Client: The target is the UPF0250 protein CAL65_01240, or possibly one domain of it: MTADDDTLFDFPCRFPIKAMGLANNDIRPTVAALVREHAADVSDEDIQVTPSRNGKYVSVTVTITATSREQLDTIYLALNDHDAIVMTL

The starting binder is a nanobody: QVQLVESGGGMVQPGGSLRLSCAASGFTFSDYAMSWVRRAPGKGPEWVSTISRILGFTYYADSVKGRFTISRDNAKNTLYLQMNSLKPEDTALYYCARIEIPDDTGDFFDHWGQGTQVTVSS

In silico complex, binder last:
Amino acid sequence: MTADDDTLFDFPCRFPIKAMGLANNDIRPTVAALVREHAADVSDEDIQVTPSRNGKYVSVTVTITATSREQLDTIYLALNDHDAIVMTL
Amino acid sequence: QVQLVESGGGMVQPGGSLRLSCAASGFTFSDYAMSWVRRAPGKGPEWVSTISRILGFTYYADSVKGRFTISRDNAKNTLYLQMNSLKPEDTALYYCARIEIPDDTGDFFDHWGQGTQVTVSS
């Protein structure tokens, strides 16, 4: 990612981190823990779980107050590297 | 108004290549993860590939891994699918799809284009 991507965000901002995994894997605690490693003050109310239309997957959205592009990059790298996460969005 | 317009389809022999494009307008393209989905004759939609909005991570269905490459150009509001080593089973109508990132929807794909036809036959 280049410095040009930082011009697309007005930090600090509310940013919905979203990751998807198999419904059977209960990824909510995994996503929450990975996000909390890099973002302060994430409450349970900031976390939403939505099943896919066919029920095979769930999407977990953790809304944070993002402070930098580096923070977002770090969170997405951590999510993408985790075996339980099928994809980041 | 959200608009997604696919192009680049056509007829090609097995082993050939095509590059699909999807022109996006009516929304901030860089705010969304984007996908390609295909519909073969008489079948329902099949997910092909997704590219994330942060760091451009890419994901592929097993049937296309190693042959297809998704990419995006946020400056041009354009999504691409490079398709190499095409097979007859890749014959389908290919759609560009937007994945809703804001928190008020339960669906992964909220807008679709009209599609571009890819036909792989000798």

Where does it sit?

Consultant: Numbering sequentially along each chain, CDR2 lies against a target helix bearing Leu72, Tyr76 and Leu77. The binder also covers the target's Met87, Thr88 and Leu89, while CDR3 reaches strand residues such as Lys18 and Met20. All structures and binding outcomes here are computed predictions, with no measurements behind them.

Client: What does G56Y do in CDR2?

Consultant: Gly56 has no lasting contact with the target. The swap is predicted to be neutral, so the starting design remains the incumbent, our best so far. Tyr56 hydrogen-bonds to target Asp4, but the binder's Glu100 backbone loses its bond to target Lys18, perhaps cancelling the gain.

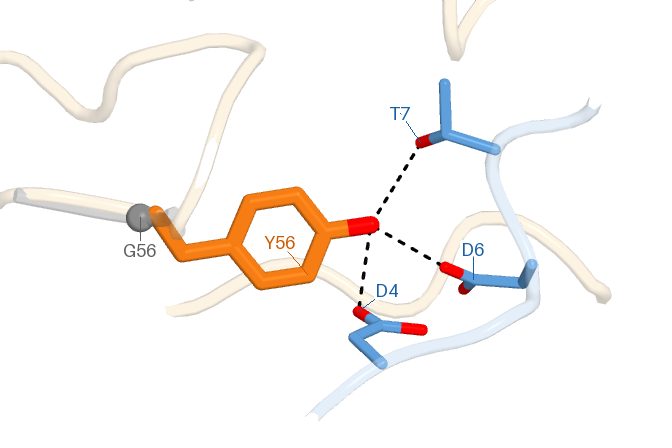
G56Y near target Asp4, Asp6 and Thr7, with the old residue gray, the new orange and the target blue. Each close-up shows one of several predicted models, with close polar atoms joined by dashes; the text counts only contacts that most of the models share.

Client: And R53E?

Consultant: The binder's Arg53 rests against target Phe15 and Leu89 and hydrogen-bonds to the Pro16 backbone. Predicted affinity decreases sharply. The mutant cannot be placed reliably, so I can only suggest that a negative charge suits these nonpolar neighbors poorly.

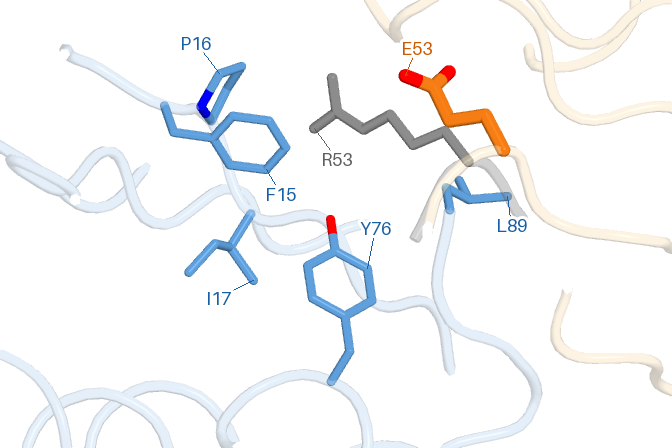
R53E with target Phe15, Pro16, Tyr76 and Leu89.

Client: What about Y59Q?

Consultant: Tyr59, in CDR2, touches target Met87 and hydrogen-bonds to Asn80 and to Thr88's side chain and backbone. Glutamine is expected to hurt badly. No trustworthy pose emerges; possibly its amide cannot replace the ring's reach and surface.

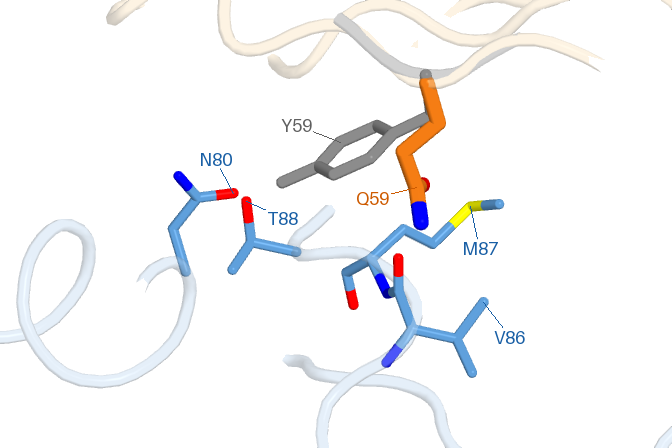
Y59Q laid onto the earlier pose, beside target Asn80, Met87 and Thr88.

Client: How does R53S fare?

Consultant: It removes the arginine touching target Phe15, Pro16 and Leu89. This is predicted to strengthen binding, and the mutant becomes the incumbent. Ser53 hydrogen-bonds to target Tyr76 and the Leu89 backbone, suggesting that a small hydroxyl fits neatly between these polar partners.

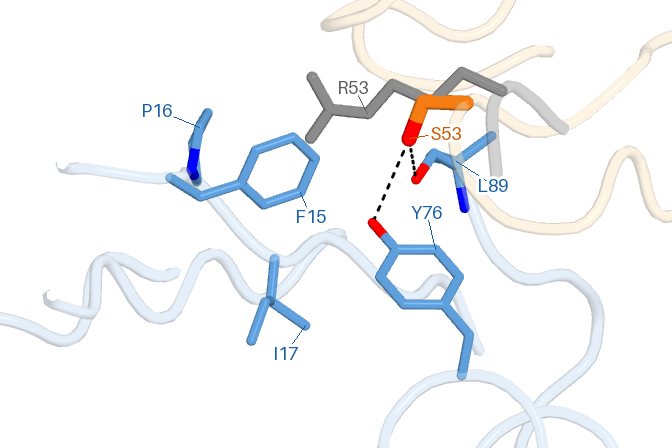
R53S among target Phe15, Pro16, Tyr76 and Leu89.

Client: And next door, S52Y?

Consultant: The binder's Ser52 sits against target Leu89. Tyrosine is predicted to be strongly deleterious. There is no dependable pose to inspect, but a large ring may simply lack room.

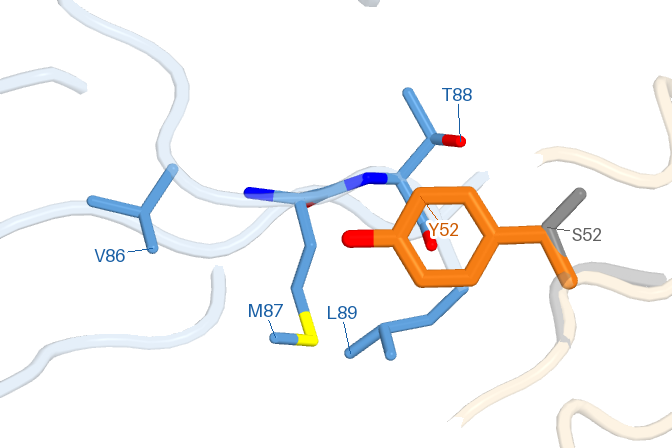
S52Y laid onto the earlier pose, by target Met87, Thr88 and Leu89.

Client: What happens with P102V in CDR3?

Consultant: Pro102 contacts target Met20. Predicted affinity is essentially unchanged, and proline stays. Val102 touches both Met20 and Met87, and neighboring binder residues pick up target Ser52 and Tyr57. Extra contacts alone evidently need not improve a design.

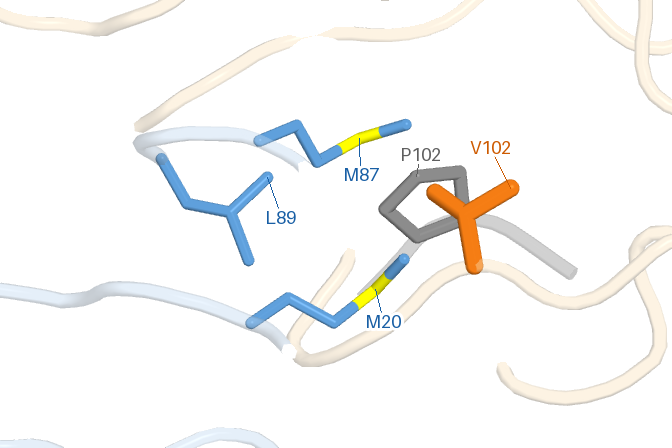
P102V with target Met20, Met87 and Leu89.

Client: And S30L in CDR1?

Consultant: Ser30 only grazes target Leu8 and Phe9. Leucine is expected to help, and it joins Ser53 in the incumbent. It settles against both target residues, probably covering hydrophobic surface that serine is too short and polar to use.

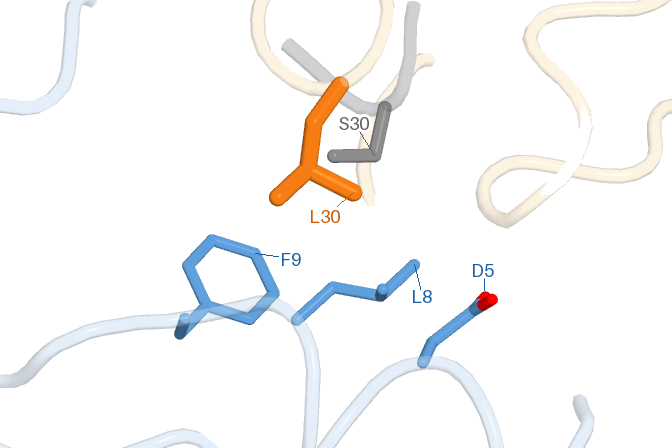
S30L beside target Asp5, Leu8 and Phe9.

Client: What does D31F do?

Consultant: Asp31 lies against target Phe15 and Pro16. Predicted affinity increases, so this swap is carried forward too. Phe31 keeps those contacts and adds target Phe9. An aromatic ring likely suits this nonpolar cluster better than a carboxylate, which is costly to take out of water.

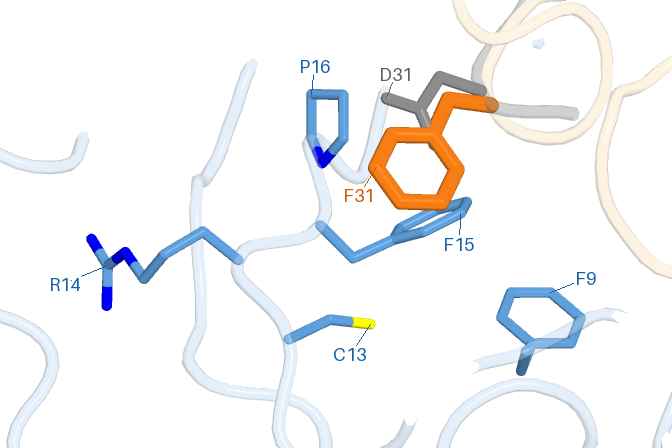
D31F with target Phe9, Phe15 and Pro16.

Client: How about L30I?

Consultant: Leu30 covers target Leu8 and Phe9. The swap is predicted to be neutral, and the incumbent keeps leucine. Ile30 touches the same pair, while binder Ile54 gains contact with Phe9. Hydrophobic character seems to matter more here than branching.

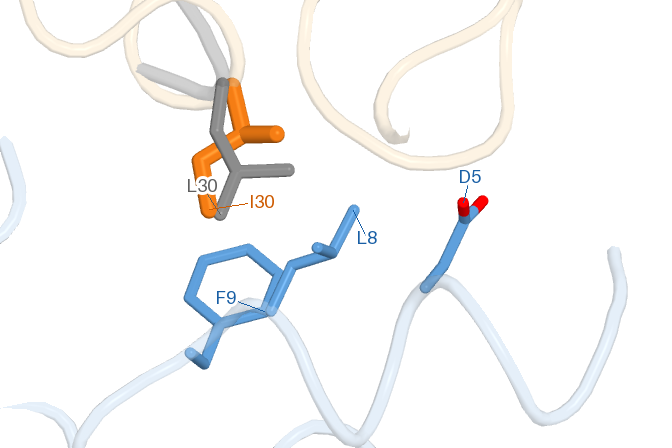
L30I near target Asp5, Leu8 and Phe9.

Client: And Y59R?

Consultant: In the incumbent, Tyr59 leans on target Met87 and hydrogen-bonds to Thr88's side chain and backbone. Arginine is predicted to weaken binding greatly. It still touches Met87 and bonds to the target's Val86 backbone, but the Thr88 bonds vanish, as does the contact between binder Trp47 and Met87. The new bond is apparently a poor substitute.

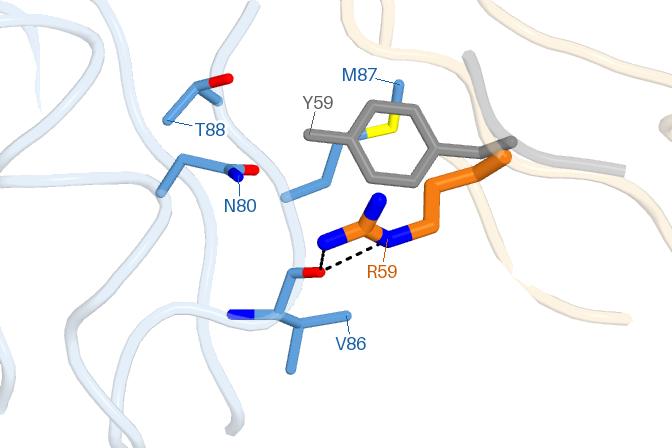
Y59R with target Val86, Met87 and Thr88.

Client: What about Y59A?

Consultant: That removes the ring and hydroxyl serving target Met87 and Thr88. Predicted affinity decreases steeply. Ala59 holds no stable contact, and contacts shift in all the CDRs, with binder Phe31 losing target Phe9. A methyl group is probably too short to bridge the gap.

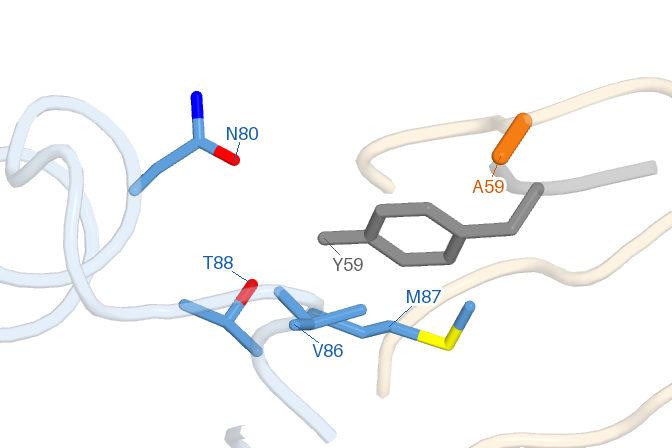
Y59A beside target Asn80, Met87 and Thr88.

Client: And Y59L?

Consultant: Again the starting point is tyrosine against target Met87 and Thr88. Leucine is expected to hurt severely. It retains Met87 but forms no bonds to Thr88, and binder Phe31, Trp47 and Ser52 lose contacts. Taken together, the mutants here suggest a need for both the ring and the hydroxyl it positions.

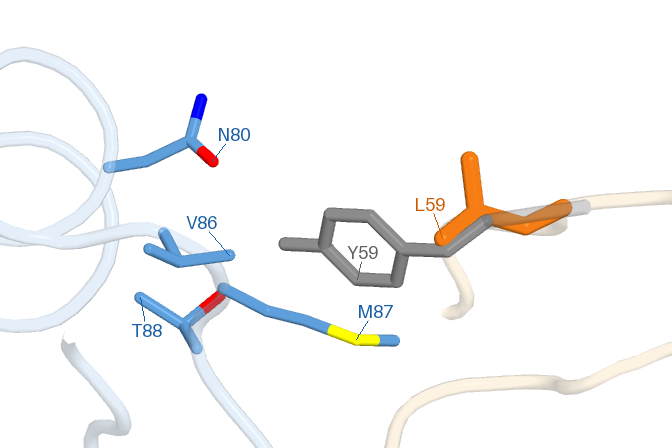
Y59L near target Asn80, Met87 and Thr88.

Client: How does D103Y fare in CDR3?

Consultant: Asp103 touches the target's Ser52. The swap is expected to make little difference and is not kept. Tyr103 finds no consistent partner, so the original contact probably contributes little.

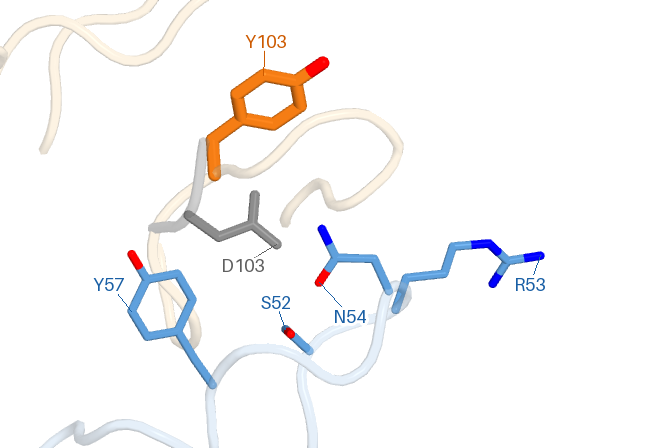
D103Y with target Ser52, Arg53, Asn54 and Tyr57.

Client: And D107E?

Consultant: Asp107 forms a salt bridge with the target's Arg53. Predicted affinity holds about level, leaving the incumbent in place. Glu107 makes the same bridge, so this pairing seems to tolerate a longer side chain.

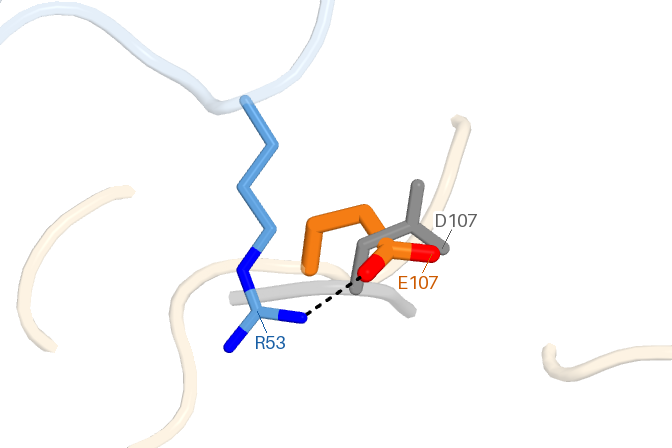
D107E beside target Arg53.

Client: What does S53I do?

Consultant: The binder's Ser53 hydrogen-bonds to target Tyr76 and the Leu89 backbone. This swap is predicted to be highly deleterious. Ile53 touches target Phe15, Tyr76 and Leu89 without those bonds, and binder Phe31 loses target Pro16, although binder Ile54 gains contacts. Branched bulk may crowd the spot while leaving its polar groups unsatisfied.

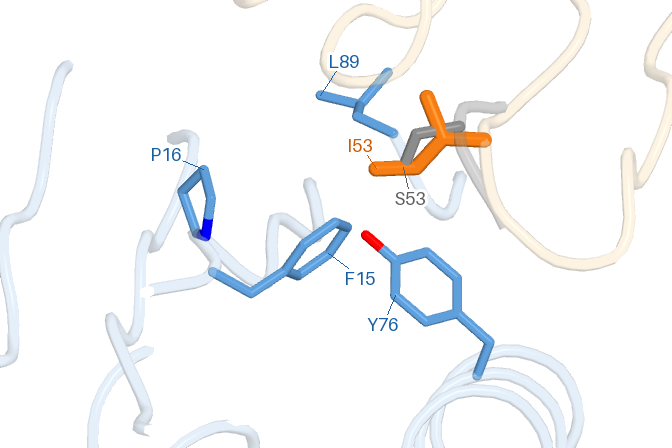
S53I among target Phe15, Pro16, Tyr76 and Leu89.

Client: And L55G?

Consultant: Leu55, in CDR2, rests on Asp73 and Leu77 of the target helix. Glycine is predicted to weaken binding, so leucine stays. Those contacts disappear, along with others including binder Ser53's bond to the target's Leu89 backbone, though binder Ile54 gains a backbone bond to target Arg69. Lost packing and a looser loop are plausible causes.

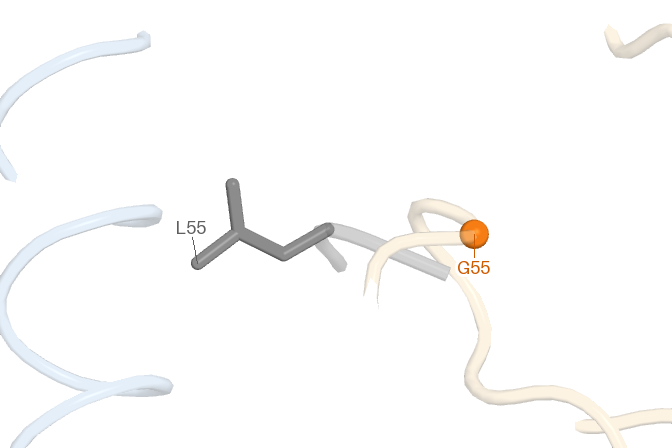
L55G, with the old binder laid onto the new pose.

Client: Which design comes out best overall?

Consultant: The one combining R53S, S30L and D31F. Its interface is confidently modelled, and its predicted affinity is far above that of the start: QVQLVESGGGMVQPGGSLRLSCAASGFTFLFYAMSWVRRAPGKGPEWVSTISSILGFTYYADSVKGRFTISRDNAKNTLYLQMNSLKPEDTALYYCARIEIPDDTGDFFDHWGQGTQVTVSS

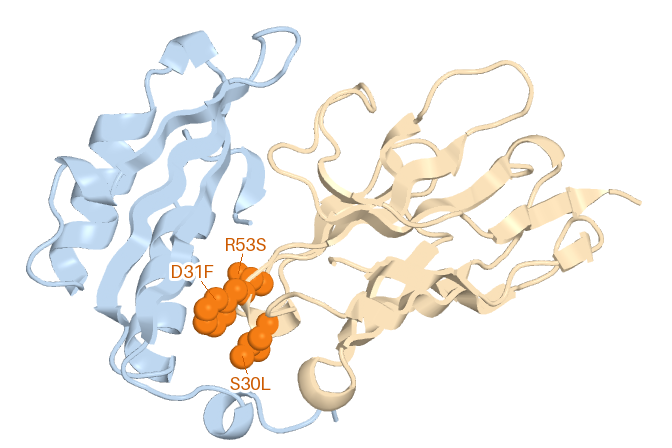
The final complex, with the target pale blue, the binder pale orange and the side chains from S30L, D31F and R53S as orange spheres.

Client: So what does this target want from a binder?

Consultant: The predictions favor hydrophobic side chains in CDR1: leucine or isoleucine at 30 against target Leu8 and Phe9, and phenylalanine at 31 against Phe9, Phe15 and Pro16. In CDR2, they favor small residues beside target Leu89, with serine at 52 and a hydrogen-bonding serine at 53. They also favor leucine at 55 on the helix, and tyrosine at 59 to engage target Met87 and Thr88. Binder Ile54 and Phe57 line that helix too, though no swap tests them.

Binder positions 56, 102, 103 and 107 look tolerant of the swaps tried, with only acidic residues compared at 107. The predictions argue against a large ring at 52, glutamate or isoleucine at 53, glycine at 55, and giving up Tyr59.